The starting design is a nanobody, a small single-domain antibody, modelled against a ubiquitin-like domain-containing protein from the grass Lolium multiflorum. Every structure and outcome here comes from computation, and none has been checked at the bench.

Target sequence: MSDRQRVKEEADDGLITIKVQDTDRFRVSYTMRKTDRLQALIDFYYARKPSVTRGSGRFLVDGARMQGWKTPADFNMEDGDEVDVFTDLVGGGGSTTACSMPEQPE
Starting binder sequence: DVQLQASGGGSVQAGGSLRLSCVASQNISDNYAMGWYRQVPGSQRERVALILNQREIFAGSVEGRFTISRDNAKNSIYLQMNNLKPEDSAVYYCRAGHGNVYWGQGTQVTVSS

Computed backbone of the complex, before any changes:
């Protein structure tokens, strides 16, 4: 079973730049090896967007659920490919997560 | 497995509009990642729009021109494409993801200048 599709044209070292976009139109790029675990990209996203609770995002690559223990090679990703992050609207605060305006209904 | 049937493609002049439809063979819910991808010959398929739990993501090139909607009662999603440009010409594919990923047949969109 060794005949996979042609390996992508990575005559290089396997470095790719991945474009990350979330549901708030936040965009960031992350460069990693195709053989590194995608957890690094996940951690980078949360570090760059601290307003999102760590672990609350759903990461999709080409529409498929992305697991941090997998690698870009596992998803046949190439340079310039995108990861979509869906943040959860029903986070802990209902209308707001921490509410800078406490609900002091007076 | 979920089967997807896309329709609504066609030819239109630049600046025109088209509405793509995609019907799923079984009930879909808001926790399905549904959306549209497009492909021109010789290129990889690229994401145009995704919807999951009433949140949306669009390719930057279509922001403000395209909208995506879901009607769970009809097991359908729609892509409203306004102010179409020649570079929007492609085969458009519907897809659904919930654990597994399912693809529909393509529908051709051709935008003439």
């Amino acid at each position: 079973m060794s005949d996979r599709q042609r390996v992508k044209e990575e005559a290089d070292d396997g470095l790719i730049t991945i474009k990350v976009q979330d549901t708030d139109r936040f965009r960031v790029s992350y460069t990693m090896r195709k053989t590194d675990r995608l957890q690094a990209l996940i951690d980078f996203y949360y570090a760059r967007k601290p307003s999102v609770t760590r672990g609350s995002g759903r990461f999709l690559v080409d529409g498929a659920r992305m697991q941090g223990w997998k690698t870009p090679a596992d998803f046949n990703m190439e340079d310039g490919d995108e990861v979509d992050v869906f943040t959860d609207l029903v986070g802990g605060g209902g209308s707001t997560t921490a509410c800078s305006m406490p609900e002091q209904p007076e | 497995d979920v089967q997807l049937q896309a329709s609504g493609g066609g030819s239109v002049q630049a600046g025109g509009s088209l509405r793509l439809s995609c019907v799923a063979s079984q009930n879909i819910s808001d926790n399905y990642a549904m959306g549209w991808y497009r492909q021109v010959p010789g290129s990889q398929r690229e994401r145009v729009a995704l919807i999951l739990n009433q949140r949306e993501i669009f390719a930057g090139s279509v922001e403000g021109r395209f909208t995506i909607s879901r009607d769970n009662a009809k097991n359908s999603i729609y892509l409203q494409m306004n102010n179409l440009k020649p570079e929007d010409s492609a085969v458009y594919y519907c897809r659904a993801g919930h654990g597994n990923v399912y693809w529909g047949q393509g529908t051709q969109v051709t935008v003439s200048s």

Residues are numbered sequentially along each chain, so the binder's numbers differ from standard antibody schemes. In the starting model, the binder's second loop, CDR2, lies over the target's strands. Binder Leu50, Leu52 and Ile57 all rest on target Phe86, and the backbone of binder Phe58 hydrogen-bonds to target Gln21. Binder Arg55 forms a salt bridge with target Asp24 and hydrogen-bonds to Thr23 and the backbone of Thr87. Framework residues add charge pairs: binder Arg47 with target Glu82 and Asp84, and binder Glu63 with target Arg25 and Arg27. The third loop, CDR3, and framework Tyr37 reach the target loop around Asp62, Gly63 and Ala64. This design is the first reference, the one each substitution is compared with until another replaces it.

Round 1. What happens when two CDR2 neighbours change together, Glu56→Asp and Ile57→Gln?

Result: a predicted loss, so the reference stays as it is. Ile57 touches target Gln21, Asp22, Thr23, Asp84 and Phe86, while Glu56 only grazes Thr23 and Phe86. The model finds no dependable placement for the variant, so its new contacts cannot be read. Polar Gln may suit Phe86 less well than greasy Ile, but the two substitutions are not separated.

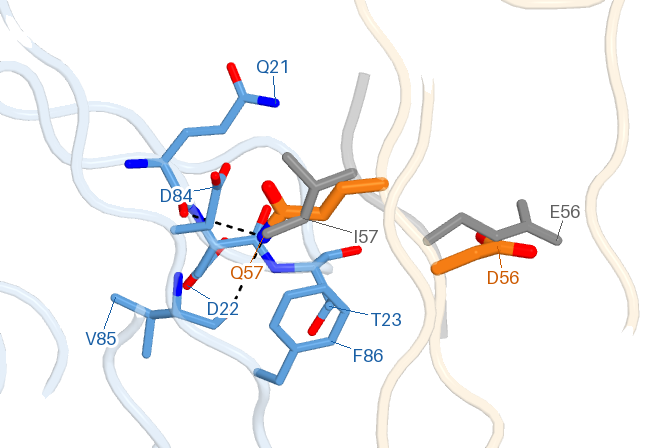
Ile57→Gln and Glu56→Asp near target Asp84 and Phe86, with the old side chains gray, the new ones orange and the target's residues blue. The close-ups each come from a single predicted structure, whose polar contacts are dashed; the description keeps to bonds found in a majority of the models.

Round 2. How much rests on the CDR2 arginine, tested by Arg55→Gly?

Result: the variant underperforms in silico, and the reference is kept. Arg55 pairs with target Asp24, hydrogen-bonds to Thr23 and the backbone of Thr87, and lies against Thr23, Phe86 and Leu89. Gly has no side chain to do any of this, which probably explains the loss. The variant's own pose is too uncertain to describe.

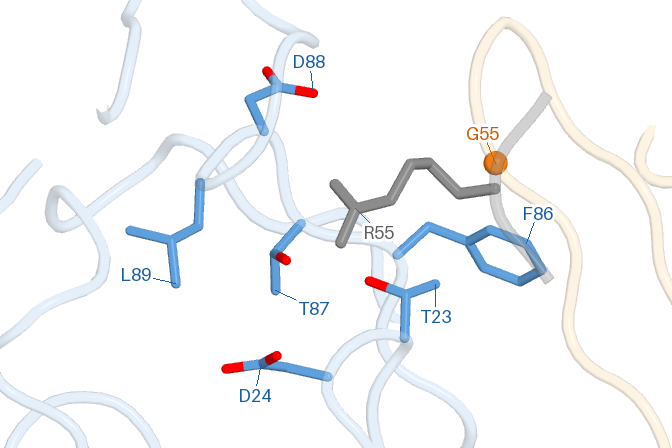
Arg55→Gly, with target Thr23, Asp24, Phe86 and Thr87 among the residues drawn.

Round 3. Does a larger, aromatic side chain help in the middle of CDR2, as in Leu52→Phe?

Result: no meaningful change is predicted, and the reference stands. Leu52 rests on target Phe86; Phe52 also reaches Arg58 and Leu60. Elsewhere, Tyr37 loses its hydrogen bond to the backbone of target Gly63. The added contact and the lost bond may roughly cancel.

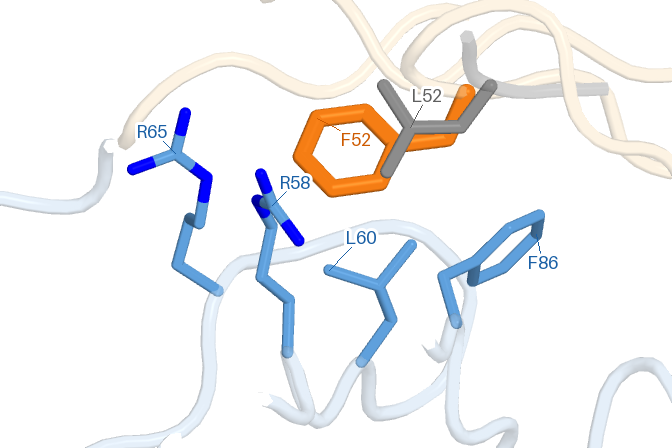
Leu52→Phe beside target Arg58, Leu60, Arg65 and Phe86.

Round 4. What do two adjacent CDR3 substitutions do, Gly97→Val and His98→Arg?

Result: the pair scores level with the reference in silico and is not carried forward. Gly97 has no steady contact with the target, whereas Val97 touches Gly63 and Ala64. Position 98 holds no steady contact with either residue. Tyr37 trades its bond to the backbone of target Gly63 for one to Asp62. Small gains and losses may offset each other here.

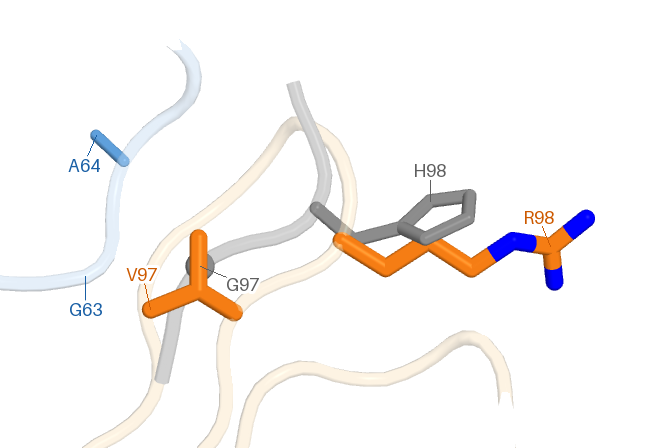
Gly97→Val and His98→Arg near target Gly63 and Ala64.

Round 5. What if His98→Arg is paired instead with Glu56→Ala in CDR2?

Result: a predicted gain. Both substitutions are carried forward, and this design becomes the reference. The local contacts say little about why: Ala56 grazes target Thr23 and Phe86 much as Glu56 did, and position 98 still has no steady partner. The whole pose shifts, however, and Tyr37 gains a hydrogen bond to target Asp62. Removing a negative charge near the target's Asp22 and Asp24 may help, but neither substitution is isolated.

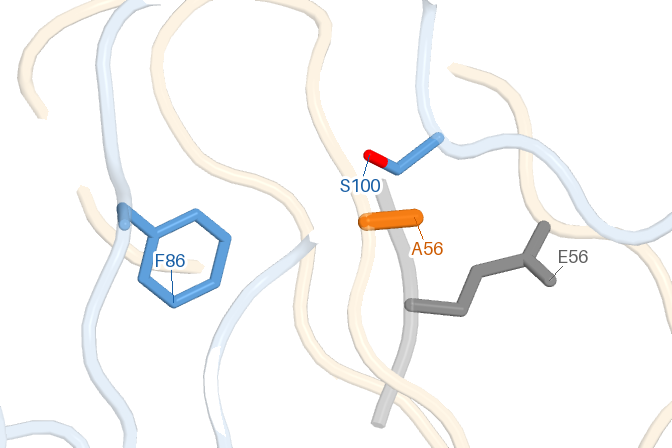
Glu56→Ala, with target Phe86 and Ser100 drawn.

Round 6. Can leucine serve at two separate places, Phe58→Leu in CDR2 and Gly97→Leu in CDR3?

Result: together they are expected to reduce affinity, and the reference is unchanged. Phe58 offers a backbone hydrogen bond to target Gln21, while Gly97 makes no steady contact. The model does not settle on a trustworthy arrangement for the variant, so the contacts cannot show which leucine is responsible.

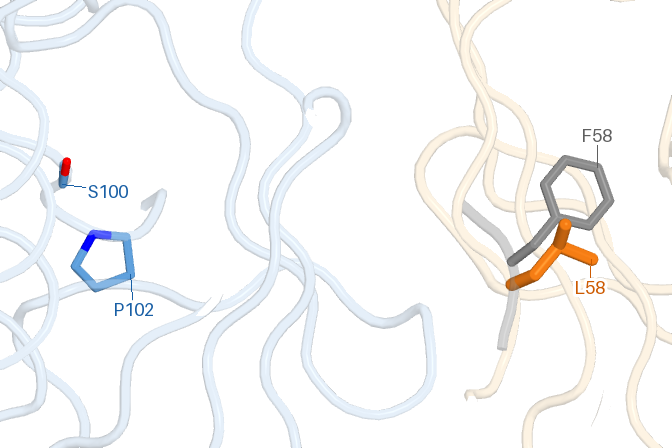
Phe58→Leu, with target Ser100 and Pro102 drawn.

Round 7. Does the shape of the greasy side chain matter at position 52, as in Leu52→Ile?

Result: the prediction is essentially level, and Leu52 remains. In the current reference it touches target Arg58 and Phe86; Ile52 touches both, along with Leu60 and Leu89, in a shifted pose. Ile is as nonpolar as Leu and similar in size, which may be why so little changes.

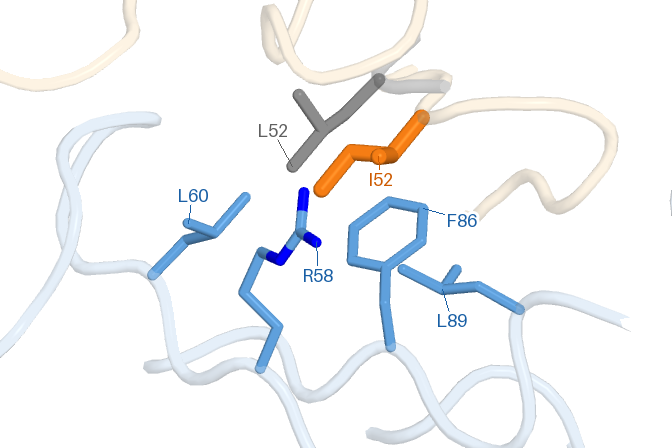
Leu52→Ile among target Arg58, Leu60, Phe86 and Leu89.

Round 8. What follows from Asn53→Gly together with Phe58→Tyr, both in CDR2?

Result: neither a gain nor a loss is predicted, so neither substitution is kept. Asn53 only grazes target Arg58, and Gly53 has no steady contact. Tyr58 keeps the bond to target Gln21 even though the pose moves. That bond comes from the binder's backbone, so it can survive a change of side chain.

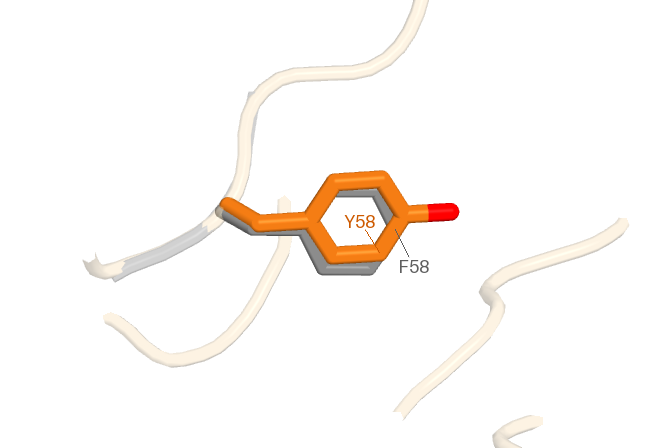
Phe58→Tyr, with the old binder laid onto the new pose and no target residue close enough to be drawn.

Round 9. How does CDR3 respond to Arg95→Asn combined with Gly97→Val?

Result: the pair strongly outperforms the reference in silico. Both substitutions are kept, and the reference moves on. Arg95 hydrogen-bonds to the backbone of target Asp62; Asn95 instead bonds to the backbone of Gly63 and rests against that residue. Val97 adds contact with Gly63 and Ala64. As the pose shifts, Tyr37 and Trp103 also touch Gly63, and the backbone of Asn31 bonds to target Arg58. In exchange, Tyr37 loses its bond to Asp62 and Arg55 its contact with Leu89. Smaller, uncharged Asn may suit the Gly63 region better than Arg, but the credit belongs to the pair.

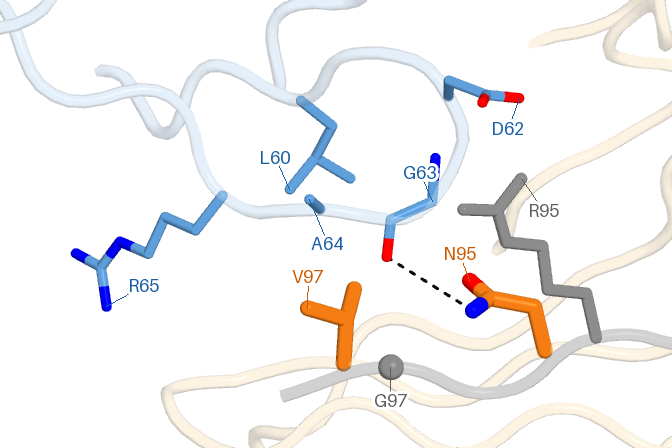
Arg95→Asn and Gly97→Val near target Asp62, Gly63 and Ala64.

Round 10. What happens when Asn31→Glu in CDR1 is joined by Arg55→Gly in CDR2?

Result: a large predicted loss, and the reference holds. Asn31 supplies the backbone bond to target Arg58. Arg55 lies against Thr23 and Phe86 and bonds to the backbone of Thr87 and Leu89. The variant has no reliable pose. Losing the arginine side chain probably contributes, in line with round 2, but the share due to Glu31 is unknown.

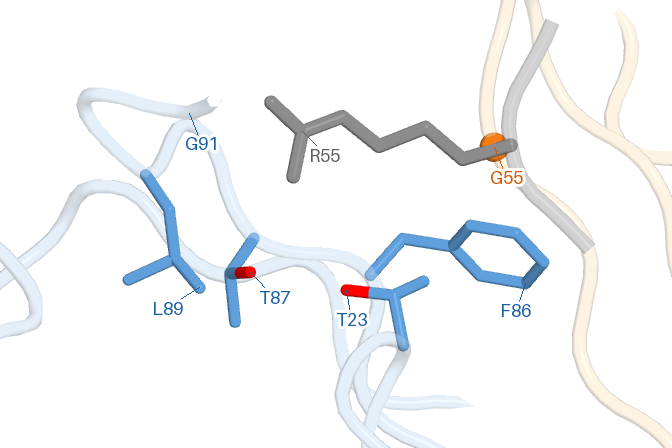
Arg55→Gly, with the variant laid onto the earlier design's pose near target Thr23, Phe86, Thr87 and Leu89.

Round 11. Can CDR2 take an aromatic ring at Ile57→Tyr while CDR3 takes Arg98→Pro?

Result: this pair is expected to reduce affinity sharply, and it is dropped. Ile57 sits among target Gln21, Asp22, Thr23, Asp84 and Phe86, whereas Arg98 merely grazes Arg65. No firm pose emerges for the variant. Tyr is bulkier and more polar than Ile and may fit that site poorly, but Pro98 could be equally to blame.

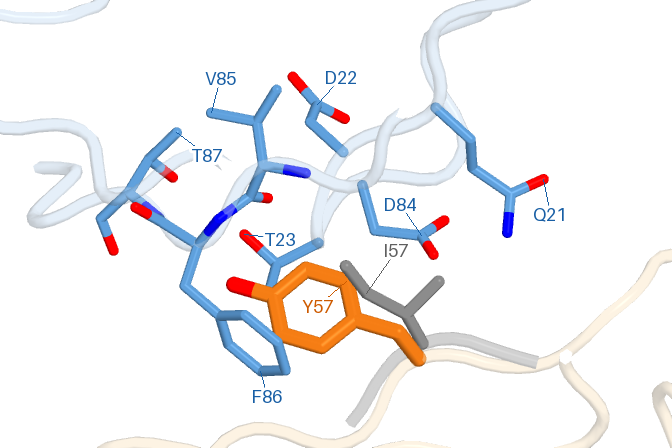
Ile57→Tyr, with the variant laid onto the earlier design's pose near target Gln21, Thr23, Asp84 and Phe86.

Round 12. What does a single CDR3 substitution, Val101→Pro, do?

Result: a predicted gain. Pro101 is carried forward into a new reference, and as the only substitution it earns the credit. Val101 just grazes target Gly63 and Ala64, while Pro101 rests firmly on Ala64. The pose shifts, Gln44 gains a hydrogen bond to target Asp81, and the backbone of Arg98 gains one to Arg65. Both side chains are small and nonpolar, so the improvement may owe more to this rearrangement than to polarity.

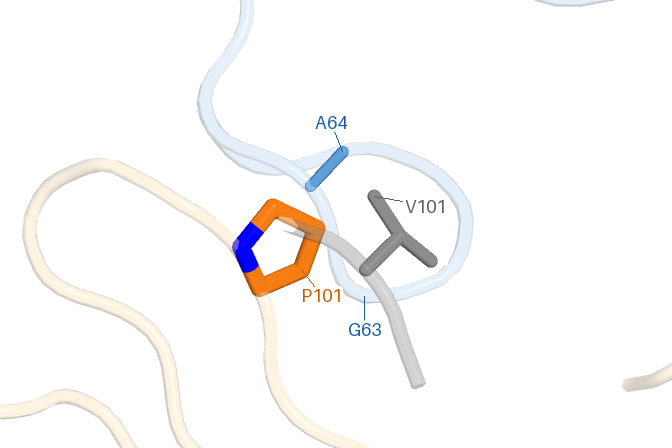
Val101→Pro beside target Gly63 and Ala64.

Round 13. Would a large aromatic residue do more in CDR3, as in Val97→Tyr?

Result: the variant falls far behind in silico, and Val97 stays. Locally, Tyr97 looks busier: Val97 touches only target Ala64, while Tyr97 touches Gly63 and Ala64 and bonds to the backbone of Asp62. But the pose shifts, and three hydrogen bonds disappear: Gln44 to Asp81, Asn95 to the backbone of Gly63, and the backbone of Arg98 to Arg65. Tyr's greater size may force its neighbours out of place.

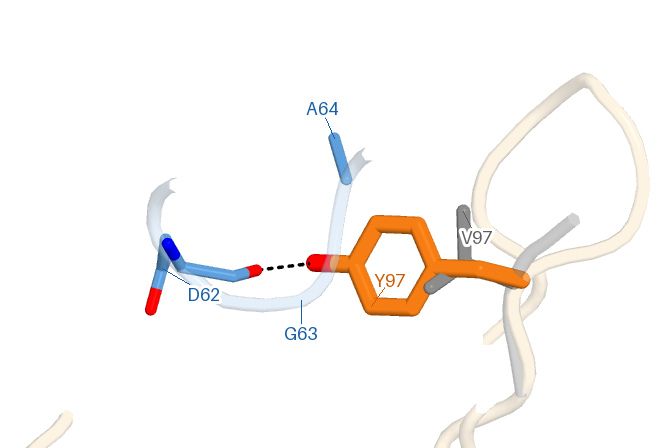
Val97→Tyr, with the old binder laid onto the new pose near target Asp62, Gly63 and Ala64.

Round 14. What does a positive charge do at the end of CDR2, in Phe58→Lys?

Result: the prediction barely moves, and Phe58 is retained. Phe58 touches target Ser100 and Met101, and its backbone bonds to Gln21; Lys58 only grazes Gln21. Those lost contacts would suggest a penalty, and the model does not explain why none appears.

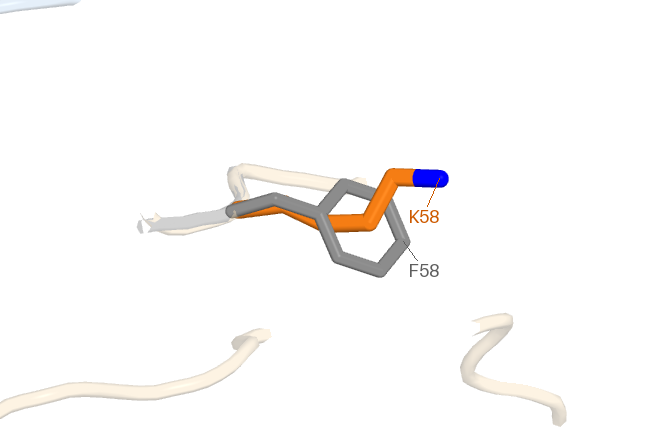
Phe58→Lys, with the old binder laid onto the new pose and no target residue close enough to be drawn.

Round 15. Are the polar side chains at the tip of CDR2 needed, given Asn53→Gly and Gln54→Ser?

Result: affinity is predicted to stay about the same, and the reference is unaltered. Asn53 grazes target Asp88 and Gln54 rests on Thr97; their smaller replacements touch nothing steadily. Gln44 also loses its bond to Asp81. The original contacts are few and probably contribute little.

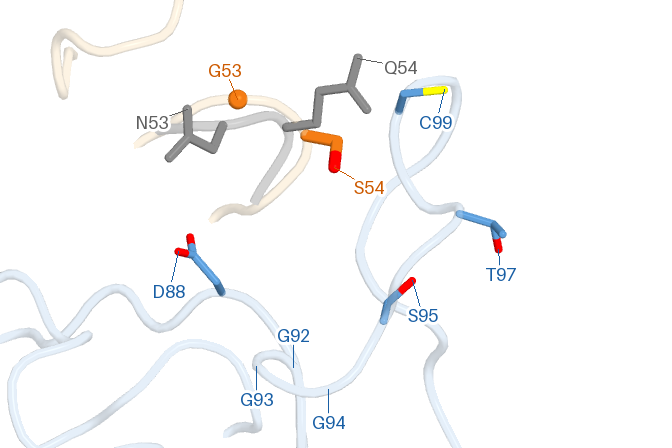
Gln54→Ser and Asn53→Gly, with target Asp88, Thr97 and Cys99 among the residues drawn.

Round 16. What if two greasy CDR2 positions turn more polar, Leu50→Tyr and Leu52→Glu?

Result: a steep predicted loss, and the reference keeps both leucines. Tyr50 still touches target Phe86 and gains Leu60, but gives up Asp84. Glu52 keeps Arg58 and Phe86 and adds salt bridges to Arg58 and Arg65. The pose shifts, and Gln44 loses its contacts with Glu78 and Asp81. A charge placed against Phe86 may cost more than the new salt bridges return, though the two substitutions are not separated.

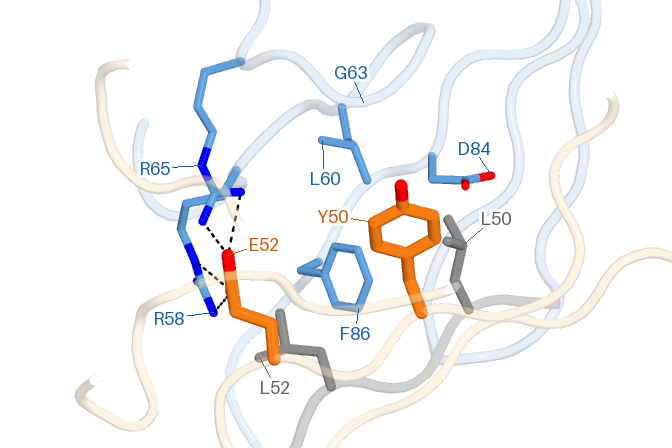
Leu52→Glu and Leu50→Tyr near target Arg58, Leu60, Arg65 and Phe86.

The best design overall is therefore the round 12 reference. It carries Glu56→Ala, Arg95→Asn, Gly97→Val, His98→Arg and Val101→Pro, and it outperforms the starting design by a wide margin in silico.

Final binder sequence: DVQLQASGGGSVQAGGSLRLSCVASQNISDNYAMGWYRQVPGSQRERVALILNQRAIFAGSVEGRFTISRDNAKNSIYLQMNNLKPEDSAVYYCNAVRGNPYWGQGTQVTVSS

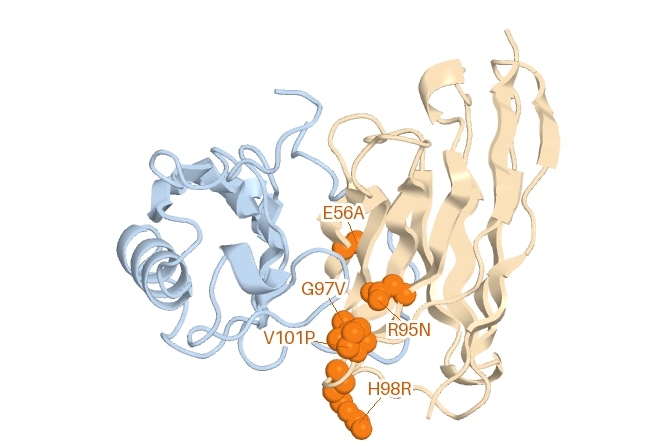
The whole final complex, with the target pale blue, the binder pale orange and the side chains that differ from the start shown as orange spheres.

What does this target want from a binder? Around target Phe86, the predictions favor nonpolar side chains at binder positions 50, 52 and 57. Leu, Ile and Phe are interchangeable at 52, while every variant that altered 50 or 57 lost ground, always alongside another substitution. Position 55 favors Arg, which reaches Thr23, Asp24 and the backbone of Thr87; Gly there is best avoided.

Around target Gly63 and Ala64, the predictions favor a compact CDR3: Asn at 95 and Val at 97, supported as a pair, and Pro at 101, supported on its own. Tyr at 97 is best avoided. Arg at 98 came in with Ala at 56, so their separate worth is open, and Pro at 98 is doubtful.

Positions 53, 54 and 58 look more forgiving, although Leu at 58 appeared in a losing pair. Framework Tyr37, Gln44 and Arg47 also meet the target, Arg47 through salt bridges to Glu82 and Asp84, but they were never varied, so keeping them is the cautious choice. More contacts do not guarantee a better prediction: Tyr97 and Glu52 both gained local partners in designs that fell far behind.